A site that mixes exposed aromatic rings with acidic and basic side chains poses a double problem: a binder must cover the nonpolar surface without stranding the charges beside it. The site considered here, on a bacterial DUF4186 domain-containing protein, spread such a mixture across helices and loops, and the binder was an antibody Fv. No experiment contributed to this account; all structures and binding outcomes were computational predictions.

The target sequence was: MDDHQLDQRIRRITRAPFRSRFHLRGAELDYVLDRAPETVRAHAEDFIATRLAPAHPPKDGKQTPWKGHPVFLAQHATATCCRTCLQNSHGIAAGHALIEAEQADVVAIICRWIELEAAAAPPRRPSPQPERERRTPQPTLF

The starting antibody was: VH: QVQLVQSGAEVKKPGSSVKVSCKASGGTFDDYAISWVRQAPGQGLEWMGGIDLDRGTTNYAQKFQGRVTITADESTSTAYMELSSLRSEDTAVYYCARAAEFFQKMPFWGQGTLVTVSS VL: DIQMTQSPSSLSASVGDRVTITCRASQSILDFLNWYQQKPGKAPKLLIYAADSLESGVPSRFSGSGSGTDFTLTISSLQPEDFATYYCQQTYDAPYTFGQGTKVEIK

The predicted pose of the binder on its target:
């Protein structure tokens, strides 16, 4: 997918109220700004290949932590966090191991969302304030 | 300033249970995890499990699965770790620590609770 | 479970020495590695998180490096207060295992 196609996909998915709440801020934003983009992409490739791609992921629906790495946040924002989300939002059927092309598409969506969020971030402030979020039960950090 | 204060030392017999408390003060009780780490005399650190305070979910190391229960009471800002069917090799200092979501770093630790298991 | 192996298990050093401690993971953990210092009778103290990020209030003589499976904690000029046991911890996947520790002693 080229950038135009990625941006259209991301806009469609992030219009959902649940998905529109995720933003790259605070420590996750600082991490992205302090690392090479290639490092973040390599991490996304690892997480997708090891945690999402298996035909039957080990933690079935709980494989993506809520926060703690920019990739995890991006996965929840773009509905790439579980096999049910991939099927419902991206048309990638559950029940098979993700093929290389499917993994590449998922990684591209994740990395593009991170790029867009980093570009849209407010100017840095002397005292960034963490966003407080309370949510209904979701898959855990563990 | 975040502080974690643990309950006092305990002496237990084999086969019994122990419940260690960890009261948090300063900062907010939610938005992170409480992890439990133990250290047997002269030995290294061993991660036992934790509780995500925002979601109330727990995760336990397989070694302790079935013997450990980790809970939290938001109204008192207190987490608990209960270890059952105690054995002499469970003699250790038990620490609670506040784990940030970011890289699960643990900048805040309780003072530790010595649990001695002997006949 | 991901096994974390530290080297050496102990070392003796003098004040002013450069000290290097290594930590190896049994599989890739990306940069999900934290370093802790522990003195006798005290709780561990966080030094480094995310392999190379210095925790607030930790002296700049401490540094971390590495990614994947091989990681290093370096103390550029050992001070008297640095004689302690050091632990690495992976947080890539639960259980969040520690290395066995490296004791740094006065020569």
């Amino acid at each position: 997918m080229d950038d135009h196609q990625l941006d259209q996909r991301i806009r469609r998915i992030t219009r959902a109220p649940f998905r529109s709440r995720f933003h790259l801020r605070g420590a996750e934003l600082d991490y992205v700004l302090d690392r090479a983009p290639e490092t973040v992409r390599a991490h996304a490739e690892d997480f997708i290949a090891t945690r999402l791609a298996p035909a039957h992921p080990p933690k079935d629906g709980k494989q993506t932590p809520w926060k703690g790495h920019p990739v995890f946040l991006a996965q929840h924002a773009t509905a790439t966090c579980c096999r049910t989300c991939l099927q419902n939002s991206h048309g990638i059927a559950a029940g098979h191991a993700l093929i290389e092309a499917e993994q590449a598409d998922v990684v591209a969506i994740i990395c593009r969302w991170i790029e867009l969020e980093a570009a849209a971030a407010p100017p840095r402030r002397p005292s960034p304030q963490p966003e407080r979020e309370r949510r209904t039960p979701q898959p855990t950090l563990f | 300033q975040v502080q974690l204060v643990q309950s006092g030392a305990e002496v237990k017999k084999p086969g019994s249970s122990v419940k260690v408390s960890c009261k948090a003060s300063g900062g907010t009780f939610d938005d992170y995890a409480i992890s439990w780490v133990r250290q047997a005399p002269g030995q290294g650190l061993e991660w036992m499990g934790g509780i995500d305070l925002d979601r109330g979910t727990t995760n336990y190391a397989q070694k302790f699965q079935g013997r450990v229960t980790i809970t939290a009471d938001e109204s008192t800002s207190t987490a608990y770790m209960e270890l059952s069917s105690l054995r002499s090799e469970d003699t250790a200092v038990y620490y609670c620590a506040r784990a940030a979501e970011f890289f699960q770093k643990m900048p805040f630790w309780g003072q530790g609770t010595l649990v001695t298991v002997s006949s | 479970d991901i096994q974390m192996t530290q080297s050496p298990s102990s070392l003796s050093a003098s004040v002013g020495d450069r000290v290097t401690i290594t930590c190896r993971a049994s599989q890739s953990i990306l940069d999900f590695l934290n370093w802790y210092q522990q003195k006798p009778g005290k709780a561990p103290k966080l030094l480094i998180y995310a392999a190379d990020s210095l925790e607030s209030g930790v002296p700049s003589r401490f540094s971390g490096s590495g990614s994947g499976t091989d990681f290093t904690l370096t103390i550029s000029s050992l001070q008297p207060e640095d004689f302690a046991t050091y632990y690495c911890q992976q947080t890539y996947d639960a259980p969040y295992t520690f290395g066995q520790g490296t004791k740094v002693e006065i020569k």

Numbering is sequential along each chain, and residues without a heavy-chain or light-chain label belong to the target. Each round mutated the best design so far, called the working design, and was judged against it.

Round 1 examined light-chain L30A, in CDR-L1. Predicted binding was greatly diminished. The leucine had rested against the helical residues H43, D46 and F47, whereas the alanine variant could not be placed reliably. A methyl group was probably too small to cover this patch, and the leucine was retained.

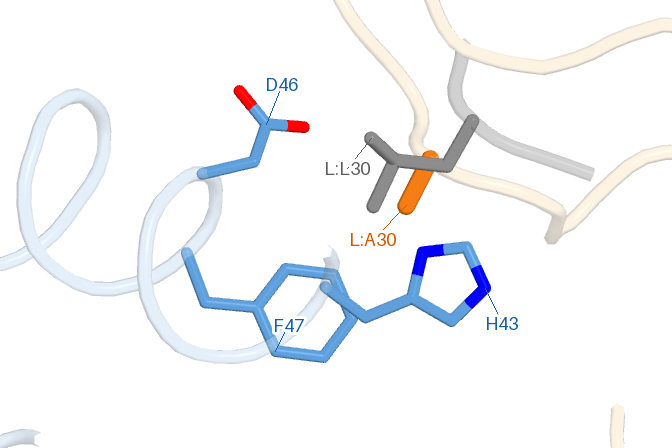
Light-chain L30A is shown with the old side chain in gray, the new one in orange, and target H43, D46 and F47 in blue. Throughout, dashed lines are the polar contacts of just the one model drawn; the discussion ignores those that don't recur across predictions.

Once heavy-chain D30E and R55M were made in round 2, the antibody was expected to grip more loosely than the working design. Neither acid at heavy-chain position 30 held a steady contact. In CDR-H2, methionine lay against W66 as arginine had, although the pose shifted. A cation may have suited the indole ring better, but the mutations were not separated, and both were discarded.

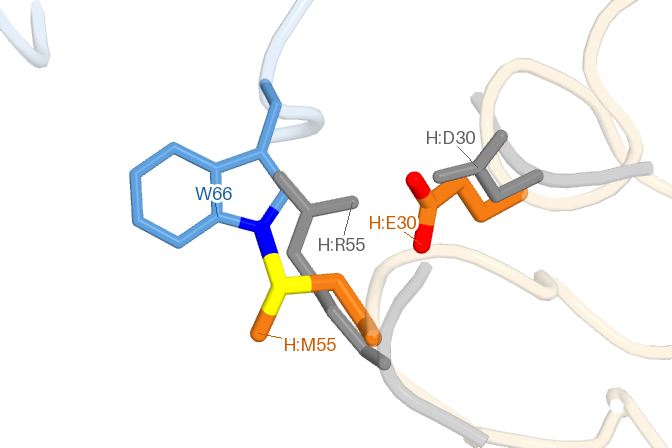
Heavy-chain R55M and D30E are shown with target W66, the old binder laid onto the new pose.

Round 3 considered heavy-chain E101G with light-chain A94T, which improved modelled binding. The CDR-H3 glutamate had leaned on K67, while glycine only grazed K67 and G68. In CDR-L3, threonine formed a hydrogen bond to K59 where alanine had lacked a steady partner, and the shifted pose brought heavy-chain F103 against H69. Either the added hydroxyl or a more flexible loop could have helped. Both mutations were carried forward.

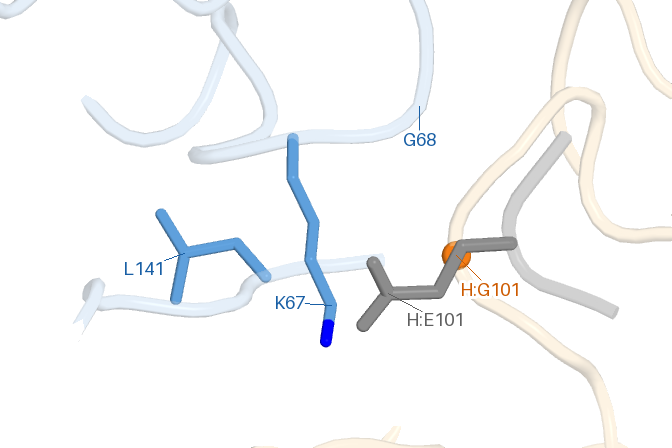
Heavy-chain E101G is shown with target K67 and G68.

In round 4, heavy-chain F102I and light-chain S53I yielded a binder predicted to hold the target more firmly. The CDR-H3 isoleucine covered A27, E28 and Y31, as phenylalanine had, in an adjusted pose. The CDR-L2 isoleucine brushed Y31 and R35, where serine had made no lasting contact. A branched chain may have fitted the helix better than a ring, but these similar contacts did not clearly explain the gain. The pair entered the working design.

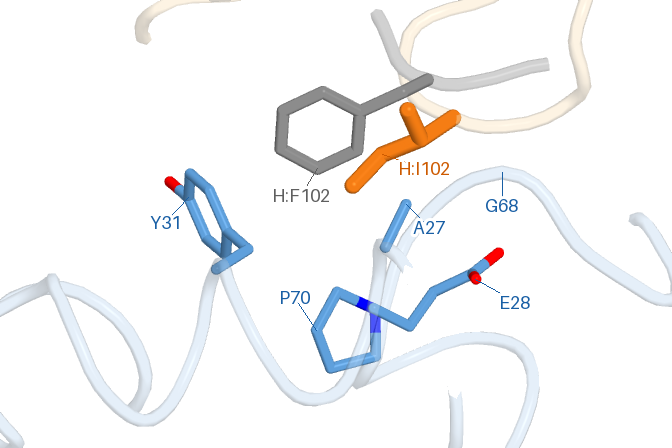
Heavy-chain F102I is shown with target A27, E28 and Y31.

Carrying light-chain D31F and D93F, the round 5 variant was predicted to be a far weaker binder. Light-chain D31 had supplied a hydrogen bond to Y31 and a salt bridge to R35, while light-chain D93 had paired with K59. Phenylalanine could supply neither kind of bond, which plausibly explained why no dependable pose emerged. Both aspartates were kept.

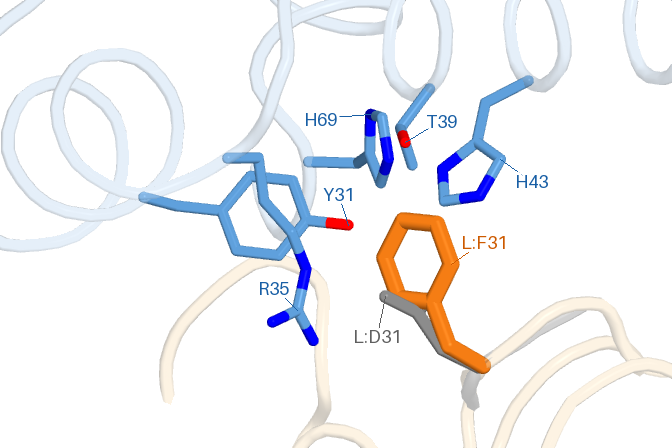
Light-chain D31F is laid onto the earlier pose, near target Y31, R35 and H43.

Round 6 examined heavy-chain Y32Q, A100N and F103Q. Together they enhanced computed binding. The CDR-H1 glutamine lightly touched K67, where tyrosine had held no steady contact, and heavy-chain position 100 remained unengaged. Heavy-chain Q103 gave up the ring's packing against Y31 and H69 but preserved the backbone-to-backbone hydrogen bond with G68. The ring thus appeared dispensable, although the contacts in the shifted pose did not account for the improvement. All three mutations were adopted.

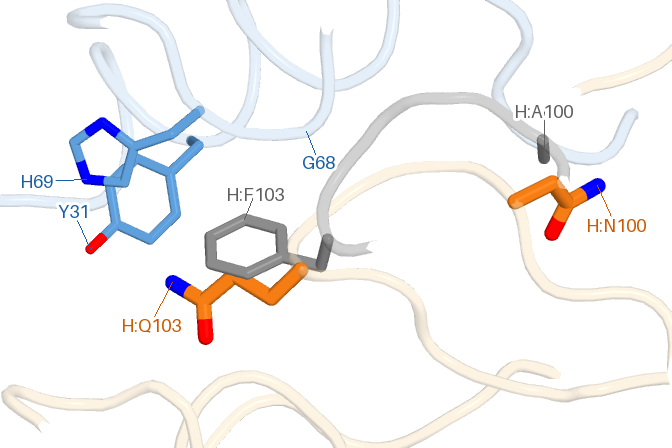
Heavy-chain F103Q and A100N are shown with target Y31, G68 and H69.

Once heavy-chain Q32Y and light-chain L30P were introduced in round 7, the modelled grip became much looser. Tyrosine grazed K67 just as glutamine had, but proline reached only H43, losing the leucine's contacts with D46 and F47. Lost coverage, perhaps with a constrained backbone, was the likelier cause, in keeping with round 1. The working design stood.

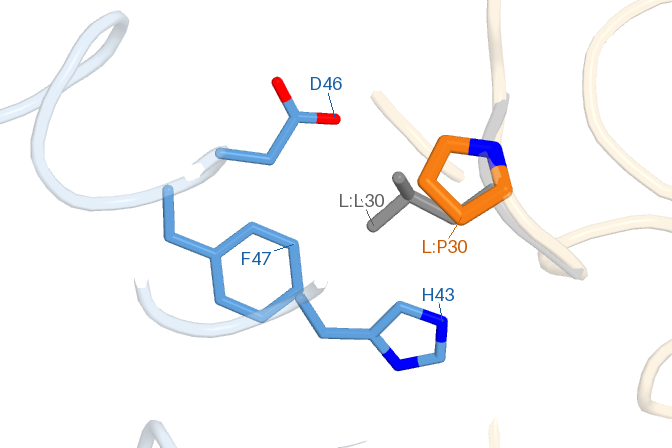
Light-chain L30P is shown with target H43, D46 and F47.

Round 8 considered heavy-chain Q32W with light-chain Y92Q, which sharply worsened predicted binding. Tryptophan lost the faint contact with K67. In CDR-L3, glutamine kept the packing on F47 and the backbone hydrogen bond to R51, and added another bond to R51, but forfeited the tyrosine's packing and hydrogen bond with D46. That exchange may have been unfavorable, although the tryptophan could also have contributed. Neither was kept.

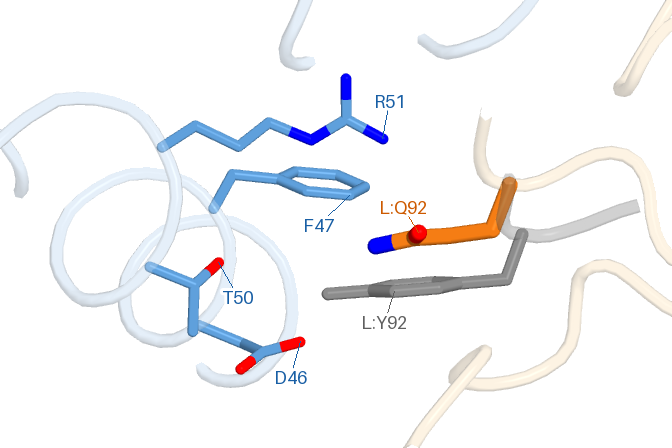
Light-chain Y92Q is shown with target D46, F47, T50 and R51.

In round 9, heavy-chain I34F yielded an antibody expected to grip more firmly than the working design. Neither residue at this CDR-H1 position steadily touched the target, yet the pose moved and heavy-chain R55 gained a hydrogen bond to the backbone of T64. The larger side chain presumably acted indirectly, perhaps by repacking beneath the loops. The mutation was carried forward.

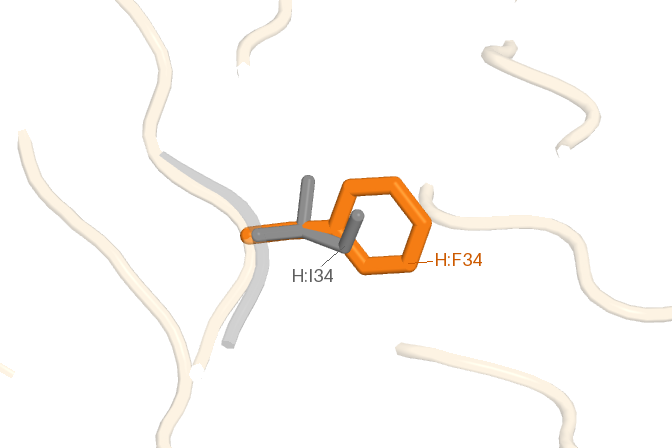
Heavy-chain I34F is shown with the old binder laid onto the new pose and no target residue close enough to draw.

Carrying light-chain Y92E, the round 10 variant was computed to be a much weaker binder. Tyrosine had hydrogen-bonded to D46 and T50 and lain against D46 and F47. Glutamate kept the backbone bond to R51 and gained a salt bridge there, but placed its negative charge near D46; heavy-chain R55 also lost its bond to T64. The new ion pair apparently could not offset repulsion and lost packing, so tyrosine stayed.

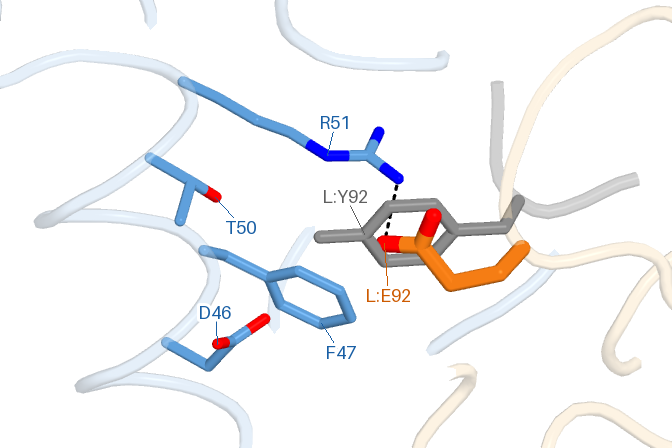
Light-chain Y92E is shown with target D46, F47, T50 and R51.

Round 11 examined heavy-chain I102A and light-chain I53R. Predicted binding fell steeply. Alanine merely skimmed A27 and G68 instead of covering A27, E28 and Y31. Arginine replaced glancing contacts with a hydrogen bond to the backbone of D34, but approached the like charge of R35. Heavy-chain Q103 gained packing on Y31, while heavy-chain Q32 and D54 lost theirs on K67 and W66, respectively. Reduced coverage and repulsion were both plausible causes, and the pair was dropped.

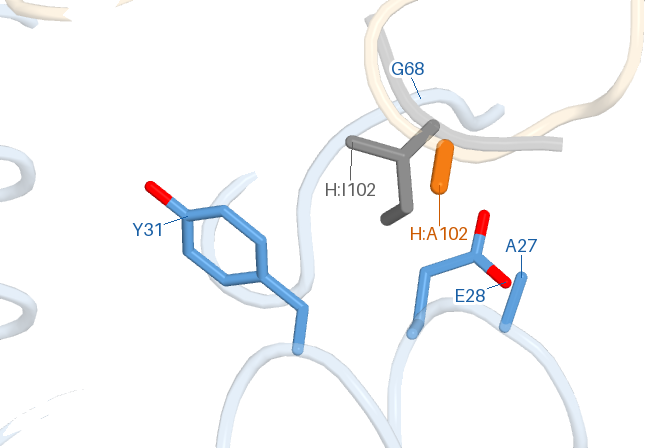
Heavy-chain I102A is shown with target A27, E28, Y31 and G68.

Once heavy-chain D30F and G101K were made in round 12, the antibody was expected to hold far more loosely. The aspartate had only grazed K67, and the glycine A27 and G68, yet the variant had no trustworthy pose. Such faint contacts explained little, though lysine might have crowded the loop or repelled K67. The working design was unchanged.

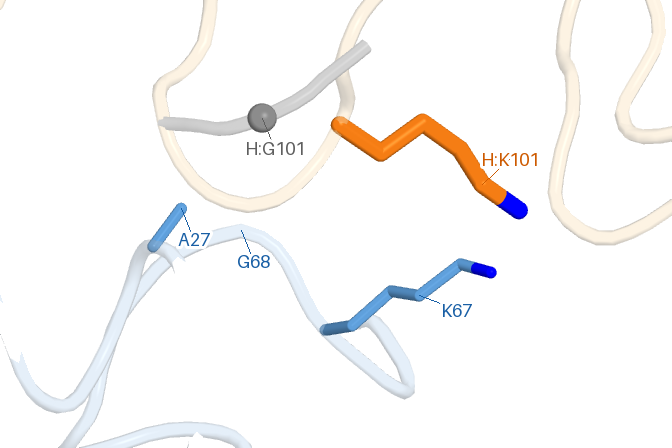
Heavy-chain G101K is laid onto the earlier pose, near target A27, K67 and G68.

Round 13 considered heavy-chain R55G with light-chain I53E, which greatly worsened modelled binding. In a different pose, glycine scarcely reached W66, and the arginine's packing there and its bond to T64 were gone. Glutamate packed and formed a salt bridge with R35, which isoleucine had only brushed, but lay near the acidic D34. As in round 11, a charge at this position met both a partner and a like charge, although the missing arginine may have mattered more. Both mutations were rejected.

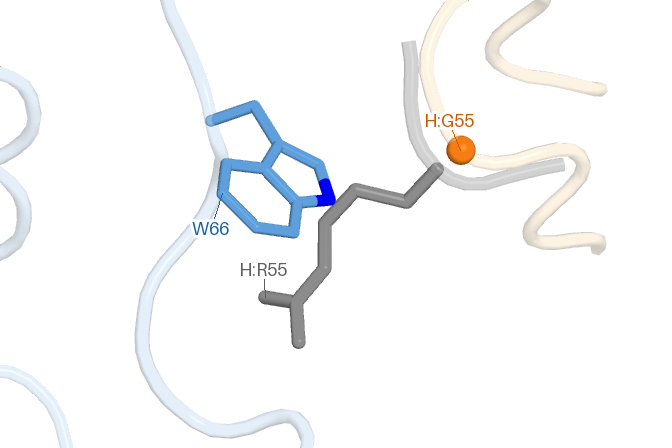
Heavy-chain R55G is shown with target W66, the old binder laid onto the new pose.

In round 14, heavy-chain Q32N and I102V with light-chain D31S yielded a binder predicted to grip much less firmly. The original residues had respectively packed against K67, covered A27, E28 and Y31, and bonded to Y31 and R35. With all three shortened, no reliable placement was found. Loss of the light-chain carboxylate echoed round 5, but its share could not be isolated, and the variant was set aside.

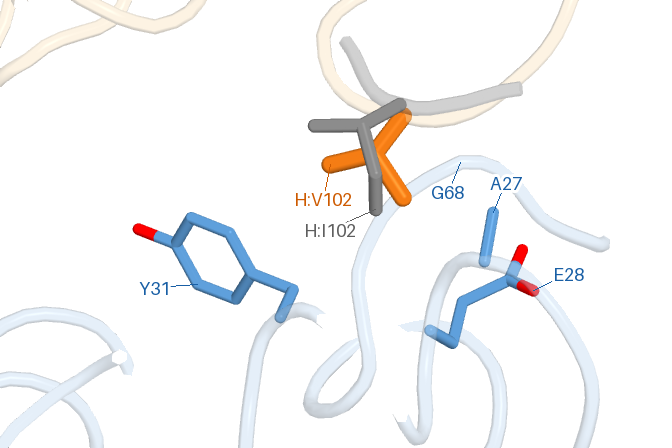
Heavy-chain I102V is laid onto the earlier pose, near target A27, E28 and Y31.

Carrying heavy-chain Q32Y and light-chain I53S, the round 15 variant was predicted to bind about as well as the working design. Tyrosine lay against K67 as glutamine had, and serine grazed only R35, where isoleucine had also brushed Y31 and D34. Heavy-chain I102 exchanged packing on A27 for G68. Both mutations restored starting residues, suggesting that the gains of rounds 4 and 6 owed more to the other changes made then. The working design was retained.

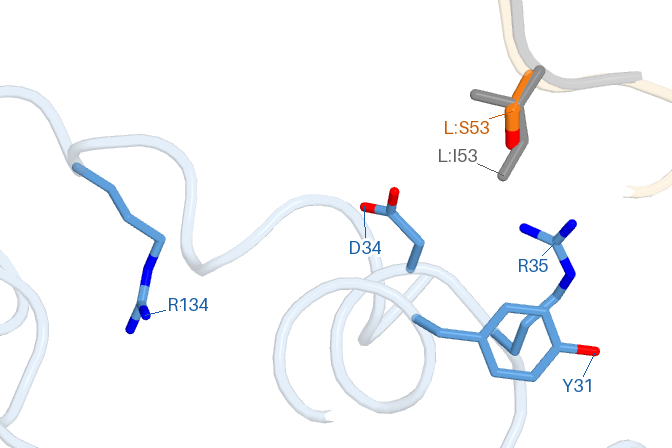
Light-chain I53S is shown with target Y31, D34 and R35.

The best design overall was therefore that of round 9: VH: QVQLVQSGAEVKKPGSSVKVSCKASGGTFDDQAFSWVRQAPGQGLEWMGGIDLDRGTTNYAQKFQGRVTITADESTSTAYMELSSLRSEDTAVYYCARANGIQQKMPFWGQGTLVTVSS VL: DIQMTQSPSSLSASVGDRVTITCRASQSILDFLNWYQQKPGKAPKLLIYAADILESGVPSRFSGSGSGTDFTLTISSLQPEDFATYYCQQTYDTPYTFGQGTKVEIK

It carried heavy-chain Y32Q, I34F, A100N, E101G, F102I and F103Q, together with light-chain S53I and A94T. Its interface was modelled with confidence, and its predicted binding was far better than that of the starting antibody.

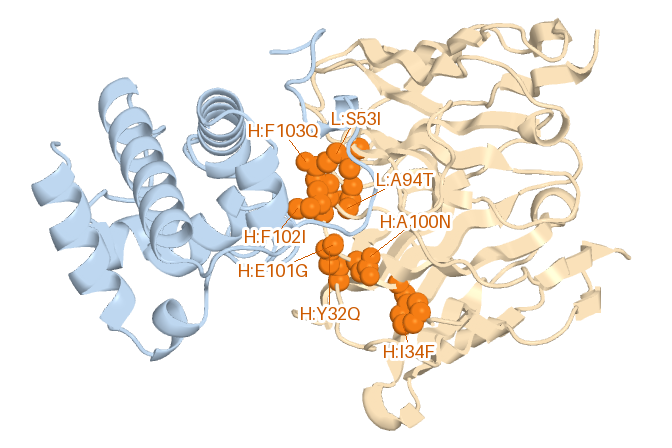
The whole final complex is shown with the target in pale blue, the binder in pale orange, and side chains that differ from the start as orange spheres.

Taken together, the predictions favored substantial side chains over the helical patch around D46 and F47: leucine at light-chain 30 and tyrosine, with both ring and hydroxyl, at light-chain 92. Single mutations supported both. Around this patch the favored design offered polar partners, with light-chain D31 and D52 facing R35 and light-chain D93 and T94 facing K59, although none was tested alone. Heavy-chain I102 gave nonpolar cover to A27, E28 and Y31, heavy-chain R55 engaged W66 and T64, and the backbone of heavy-chain Q103 bonded to G68. Glycine appeared to suit heavy-chain 101, and phenylalanine at heavy-chain 34 helped without a steady contact of its own.

The predictions most clearly disfavored shrinking light-chain L30 or placing an acid beside D46. On the weaker evidence of combined mutations, they also disfavored removing the light-chain aspartates at 31 and 93, trimming heavy-chain R55 or I102, putting lysine at heavy-chain 101, and placing either charge at light-chain 53, beside the opposed charges of D34 and R35.